The target was the bacterial UPF0235 protein A7E78_12560, or possibly one domain of it, with the sequence: MSPYLQGCEDGVVISIYVQPRASKNEVVGLLGEELKLRLTSPPVEGAANKLCREFLAKLLGVAKGQVSLVSGEKSRHKRLLVRGLTSDRARHILEG

The starting design was an 87-residue minibinder: MSAREEREWLRAAFERAARAVIRRHPEVGGRVEEAIALVRRASREPGFTRDVIEELAEAALYAHLPPDEADRYYDAVVTEYMRELRR

Predicted structure:
């Protein structure tokens, strides 16, 4: 059971915690009920949001246009919708 | 709840979380106490939010610990903080 994934009709919503100013982009693991990512972006919200969408799209094998920010534009706690991907498939990629 | 009351609630929840980490890991008590002090000072200002608290805690721990230790203790503090916020 992955608390950071919620399947929906259009795809899967992923809840993440973003730590900026990292030396590389990486998936760290669970932090509470969120998936912690380290991202190389400065803490500027637009840069972090763009990089988050790009990193998740690449990791999950979907187009960037399939990844949209649902909430957390100005927060380390973000939720993103990945269209065209099931929660089971996302879990396999992120945890496998 | 007023903005001032919300700031106090956020600060208090963080302080409880930080104290729980100190109890489990007394070896980093001084570093976590510094985070508490920074958060208390910041809580006096408008614009004090959960994200500000997390940024200050990160800054305090990474200034004084090797990165691997800072990661571990910062994650512990944030985990406890999220638990306290759900109370």
């Amino acid at each position: 059971m992955s608390p950071y994934l919620q399947g929906c009709e259009d795809g899967v919503v992923i809840s993440i915690y973003v730590q900026p100013r990292a030396s590389k982009n990486e998936v760290v693991g669970l932090l509470g009920e969120e998936l912690k990512l380290r991202l190389t972006s400065p803490p500027v919200e637009g840069a972090a949001n763009k990089l988050c969408r790009e990193f998740l799209a690449k990791l999950l094998g979907v187009a960037k246009g399939q990844v949209s920010l649902v909430s957390g534009e100005k927060s380390r706690h973000k939720r993103l919708l990945v269209r065209g991907l099931t929660s089971d498939r996302a879990r396999h990629i992120l945890e496998g | 709840m007023s903005a001032r009351e919300e700031r106090e609630w956020l600060r208090a929840a963080f302080e409880r979380a930080a104290r729980a980490v100190i109890r489990r890991h007394p070896e980093v008590g001084g570093r976590v106490e510094e985070a508490i002090a920074l958060v208390r000072r910041a809580s006096r200002e408008p614009g004090f939010t959960r994200d500000v608290i997390e940024e200050l805690a990160e800054a305090a721990l990474y200034a004084h610990l090797p990165p691997d230790e800072a990661d571990r203790y910062y994650d512990a503090v944030v985990t406890e903080y999220m638990r306290e916020l759900r109370r």

The site comprised target residues Y17, Q19, L31, E34, K36, R38 and H77 in strands, and G32, E33, K74, S75 and R76 in loops. All structures and binding changes described here were computed predictions, not measurements.

In the starting complex, binder helix 3 met target Q19, R21, S75, R76 and H77, mainly through hydrogen bonds and salt bridges. Binder helix 4 paired acidic side chains with target K36 and R38 and rested against target Y17, L31 and H77. Each candidate was made from the best design so far, the incumbent, and compared with it.

The D71->N change seemed to do little to predicted binding. Binder D71, on helix 4, had formed a salt bridge with target R38, whereas the neutral asparagine simply lay against that arginine. Binder V78 gained contact with target Y17, which may have offset the lost charge pairing. The starting design remained the incumbent.

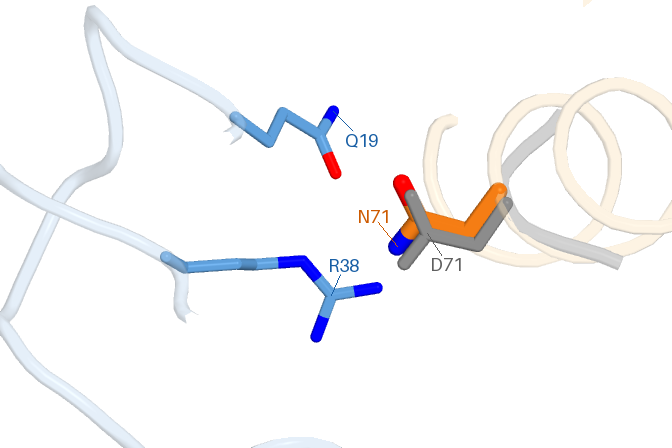
D71->N beside target Q19 and R38, with the old side chain in gray, the new one in orange and target residues in blue. Dashes in these pictures mark polar contacts in a single prediction; the text follows the consensus of the predictions, so the two can differ.

According to the prediction, R50->Y made the binder worse at holding the target. Binder R50, on helix 3, had rested against target H77, and the tyrosine variant could not be placed reliably. A rigid ring may have suited this spot less well than a flexible arginine, and R50 was kept.

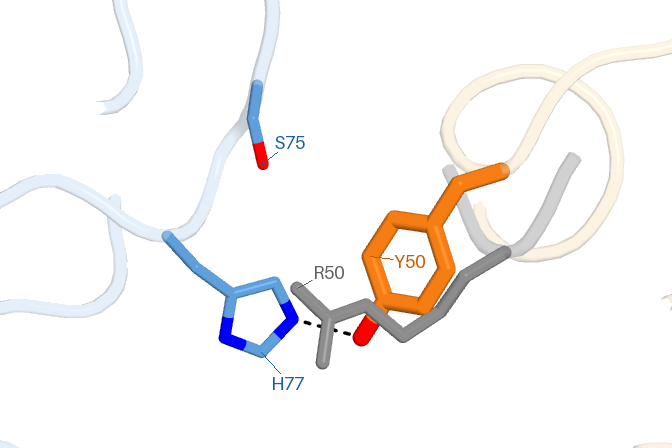
R50->Y shown with target S75 and H77.

D71->E raised the predicted affinity. The glutamate preserved the salt bridge to target R38 and added one to target K36, suggesting that an extra methylene group brought the carboxylate within reach of both. Elsewhere, binder M82 gained contact with target L31, while binder Y74 lost its packing against target Y17. This candidate became the incumbent.

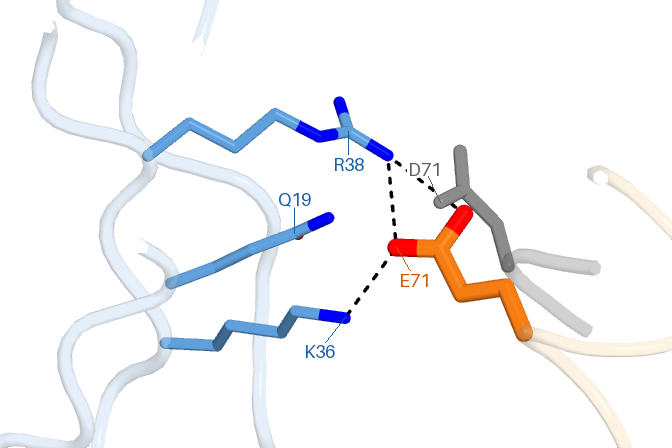
D71->E with target Q19, K36 and R38.

Carrying E58->F, the design was expected to bind more weakly than the incumbent. Binder E58, on helix 3, had formed a salt bridge with target R76. The phenylalanine still lay against that arginine, but an uncharged ring was apparently a poor substitute for the ion pair. The change was dropped.

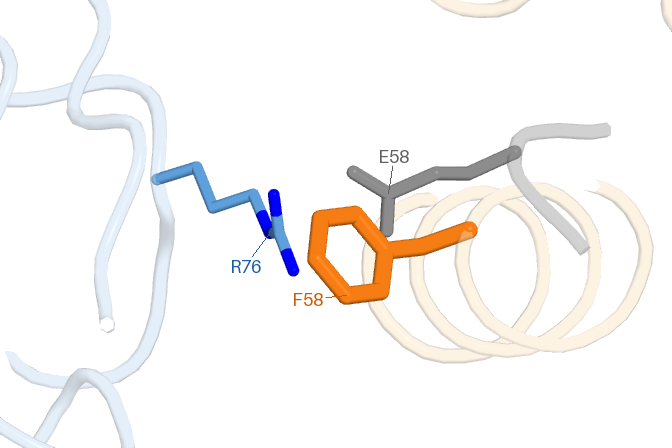
E58->F next to target R76.

The V78->W change appeared to hurt modelled binding severely and was discarded. Binder V78, on helix 4, had made a hydrophobic contact with target L31, whereas the tryptophan variant yielded no dependable arrangement of the complex. The indole was probably too large for the space between helix and target.

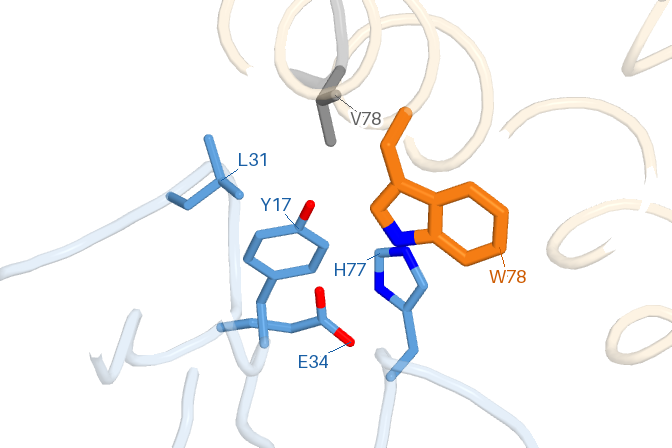
V78->W among target Y17, L31, E34 and H77.

The prediction for E58->W was a weaker hold on the target. In place of the glutamate's salt bridge to target R76, the tryptophan only grazed target R21 and R76. As with phenylalanine, aromatic bulk seemed unable to replace a negative charge beside these arginines, so E58 stayed.

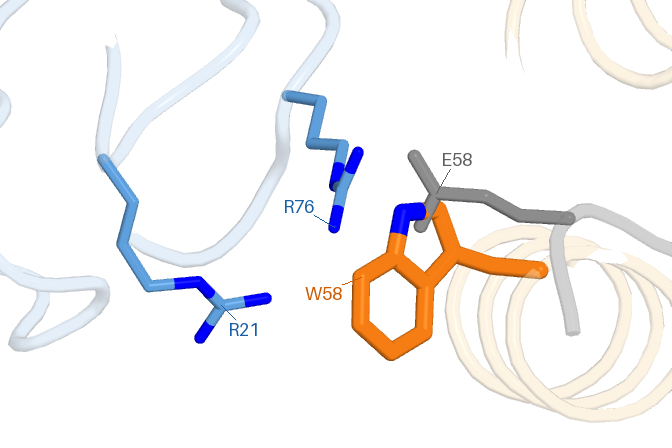
E58->W with target R21 and R76.

T79->V increased the computed affinity. Binder T79, on helix 4, had only skimmed target L31 and G32, and valine settled against both. Exchanging a hydroxyl for a methyl group preserves the branched shape and plausibly suited this nonpolar patch. Binder V78 also gained contact with target Y17, although binder R50 lost a hydrogen bond to target H77, and packing lapsed between binder E54 and target H77 and between binder M82 and target L31. The change was carried forward alongside E71.

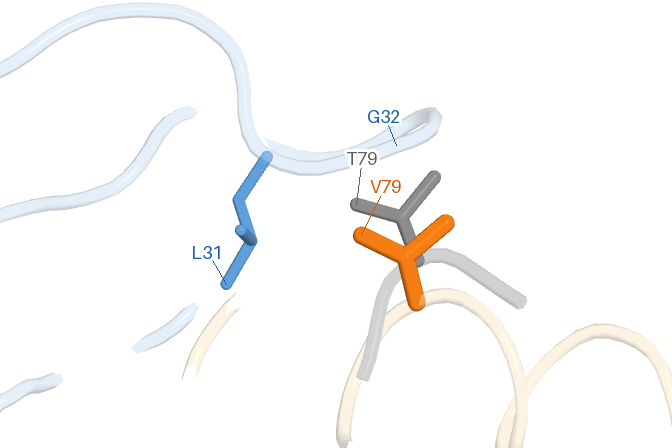
T79->V beside target L31 and G32.

With D75->R, the design was predicted to be a far weaker binder than the incumbent. Binder D75, on helix 4, had lain against target L31 and formed a salt bridge with target K36. The variant's placement was uncertain, but reversing the charge would presumably have replaced attraction to the lysine with repulsion, besides adding bulk. D75 was retained.

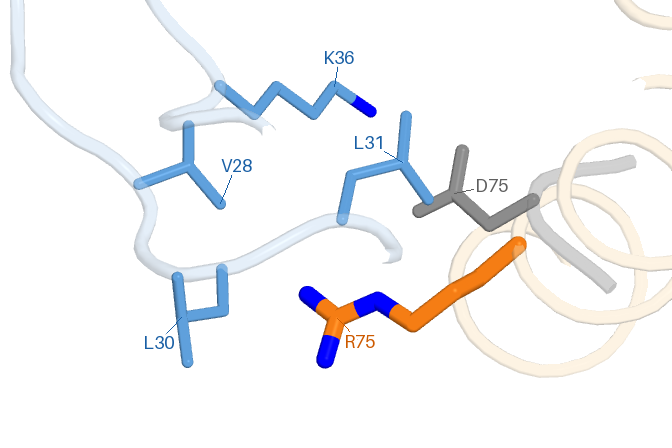
D75->R with target V28, L30, L31 and K36.

The E54->I change seemed to do great harm to predicted binding and was rejected. Binder E54, on helix 3, had been hydrogen-bonded to target H77, and no reliable complex emerged with isoleucine. A branched hydrocarbon side chain cannot make that bond, which may account for the loss.

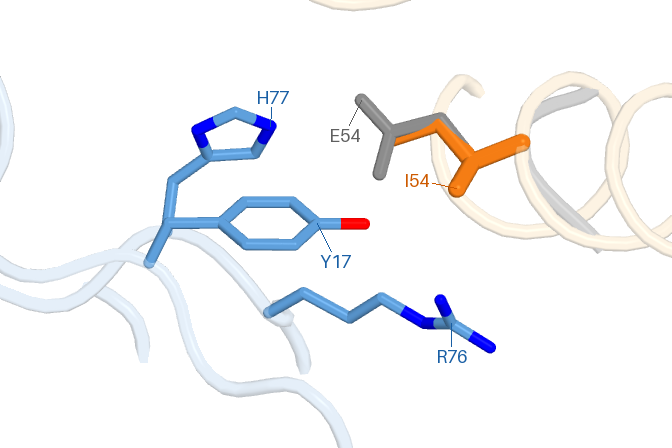
E54->I overlaid on the incumbent's pose, with target Y17, R76 and H77.

According to the prediction, E54->N left the binder much worse at holding the target. Asparagine can form hydrogen bonds, yet this variant also lacked a trustworthy bound position. Taken with the isoleucine result, this suggested that engaging target H77 required glutamate's reach, its charge or both. The incumbent kept E54.

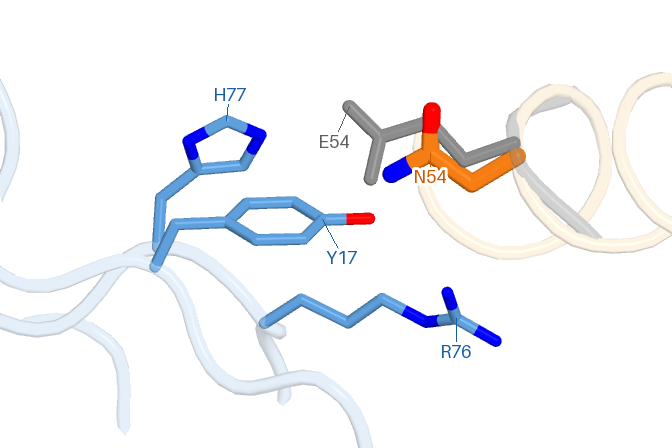
E54->N superimposed on the incumbent's pose, near target Y17, R76 and H77.

V78->Y sharply lowered the expected affinity. In the incumbent, binder V78 sat against target Y17, while the tyrosine variant could not be positioned with any certainty. The result echoed that for tryptophan and supported the inference that this position had little room for a large ring. Valine was kept.

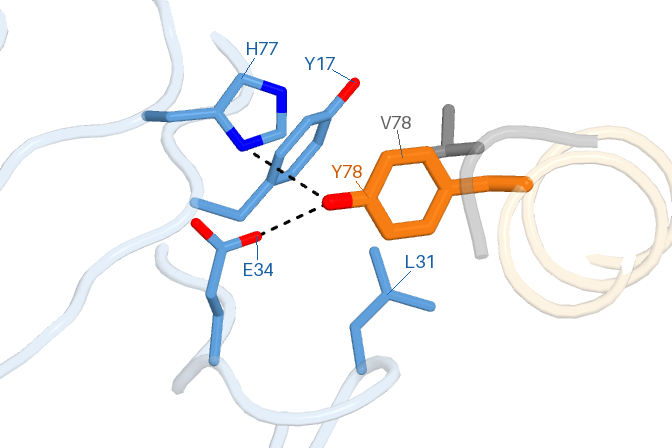
V78->Y among target Y17, L31, E34 and H77.

Carrying V79->M, the design was modelled as a weaker binder than the incumbent. Valine had contacted target L31 and G32, but methionine kept only G32. Binder R50 regained its hydrogen bond and binder E54 its packing with target H77, and binder M82 returned to target L31, yet these did not compensate. The compact valine apparently fitted the patch better and was retained.

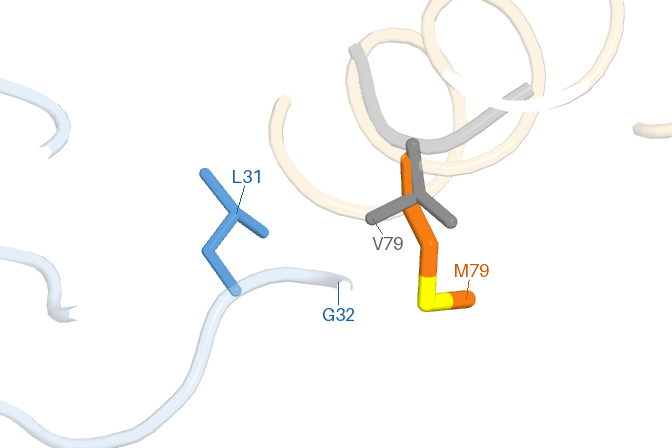
V79->M beside target L31 and G32.

The Y74->N change seemed to help predicted binding. Binder Y74, on helix 4, had been hydrogen-bonded to target Y17, which the asparagine scarcely reached, so the local contacts did not explain the gain. Elsewhere, binder E58 gained a hydrogen bond to target Q19 and binder D75 packed against target K36, perhaps because the smaller residue let its neighbours settle differently. This candidate became the incumbent.

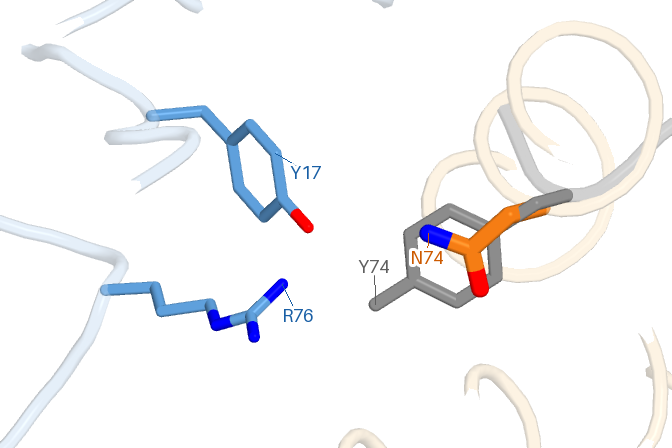
Y74->N with target Y17 and R76.

In the prediction, R31->I made the binder neither clearly better nor worse at holding the target. Binder position 31, on helix 2, had no persistent target contact with either side chain. Contacts elsewhere shifted without apparent net benefit: among them, binder V78 gained target L31, while binder M82 lost target H77. The change was not adopted.

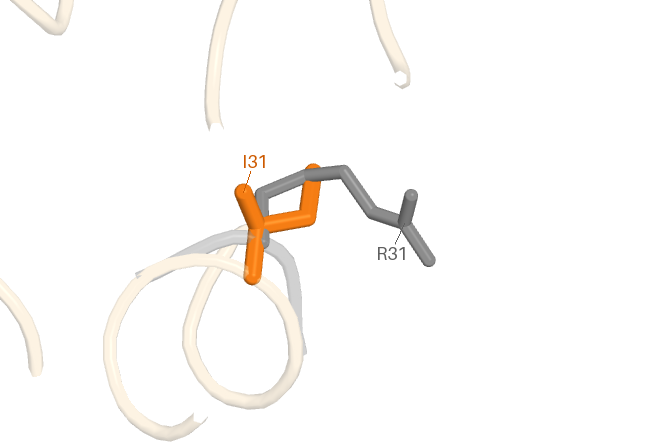
R31->I on the binder, with no target residue near enough to be drawn.

M82->Y greatly reduced the computed affinity and was set aside. Binder M82, on helix 4, had leaned on target H77, and the tyrosine variant gave no well-defined complex. Methionine can bend to fit an uneven surface, which the broad, rigid ring probably could not do.

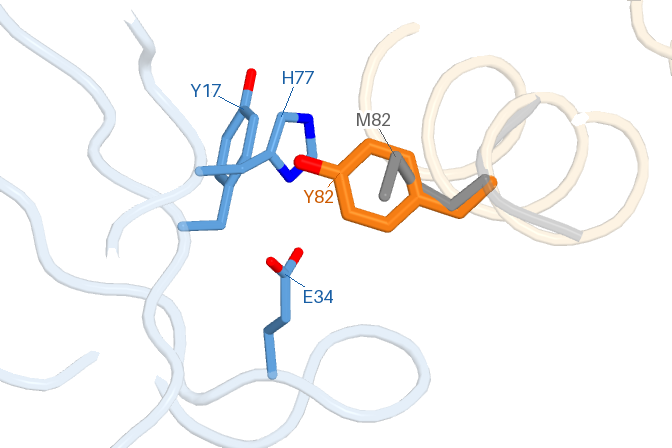
M82->Y placed on the incumbent's pose, with target Y17, E34 and H77.

With I53->A, the design was predicted to bind more strongly than the incumbent, which it replaced. Neither side chain at this helix 3 position made lasting contact with the target, so the effect was presumably indirect. Binder R50 moved its hydrogen bond from target S75 to H77, binder D51 bonded to the backbone of target R76, and binder V78 gained target L31. Binder E58 lost its bond to target Q19, and binder D75 its packing against target K36. Several of these shifts had also accompanied R31->I, so they did not by themselves explain the improvement.

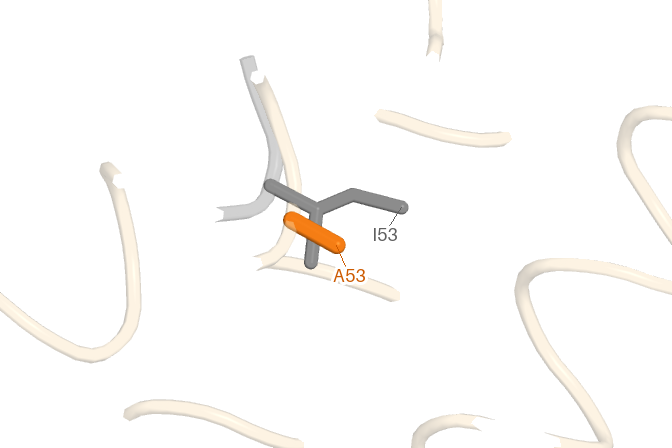
I53->A on the binder, with no target residue close enough to show.

The E58->T change appeared to weaken modelled binding greatly. Threonine made a hydrogen bond to target R76 where glutamate had made a salt bridge. Binder E71 and D75 gained packing against target Q19 and K36, respectively, while binder M82 lost target E33. Like the aromatic replacements, this short polar one pointed to a need for glutamate's charge, and it was rejected.

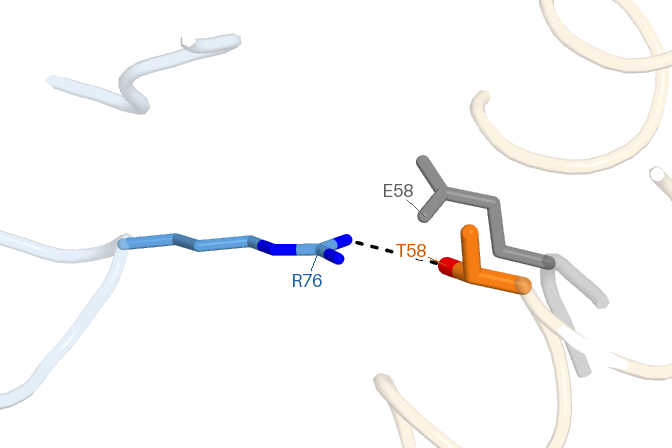
E58->T next to target R76.

The best design overall carried I53->A/D71->E/Y74->N/T79->V and had the sequence: MSAREEREWLRAAFERAARAVIRRHPEVGGRVEEAIALVRRASREPGFTRDVAEELAEAALYAHLPPDEAERYNDAVVVEYMRELRR

Its predicted binding was far better than that of the starting design, and its interface was modelled with confidence.

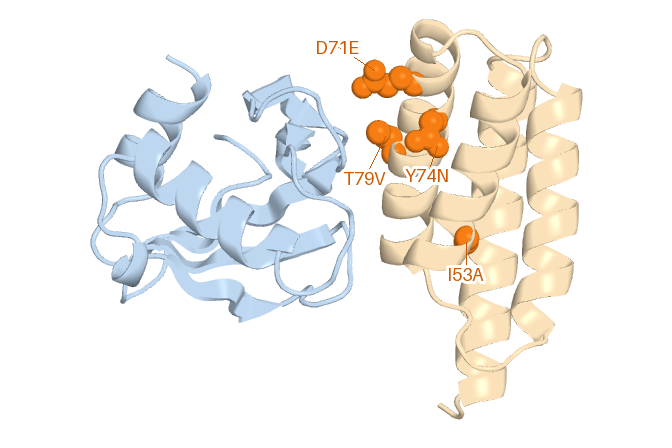
The whole final complex, with the target in pale blue, the binder in pale orange and side chains that differ from the start as orange spheres.

Overall, the predictions favored a binder that met this target's basic residues with acids and its nonpolar patch with compact hydrophobic side chains. On helix 3, that meant binder E58 paired with target R76, and binder R50 and E54 both hydrogen-bonded to and resting against target H77. Binder D51, which was not varied, bonded to target S75 and the backbone of R76. On helix 4, binder E71 spanned target K36 and R38, and binder D75 paired with target K36 while touching L31. Valine was preferred at binder position 78, against target Y17 and L31, and at 79, against target L31 and G32. The binder's flexible M82 lay along target G32, E33 and E34, and its R86, also unvaried, formed a salt bridge with target E33.

The predictions also favored the smaller alanine at binder position 53 and asparagine at 74, although neither contributed much direct contact. They disfavored large aromatic side chains at binder positions 50, 58, 78 and 82, threonine or methionine at 79, arginine at 75, and every tested replacement of the glutamates at 54 and 58.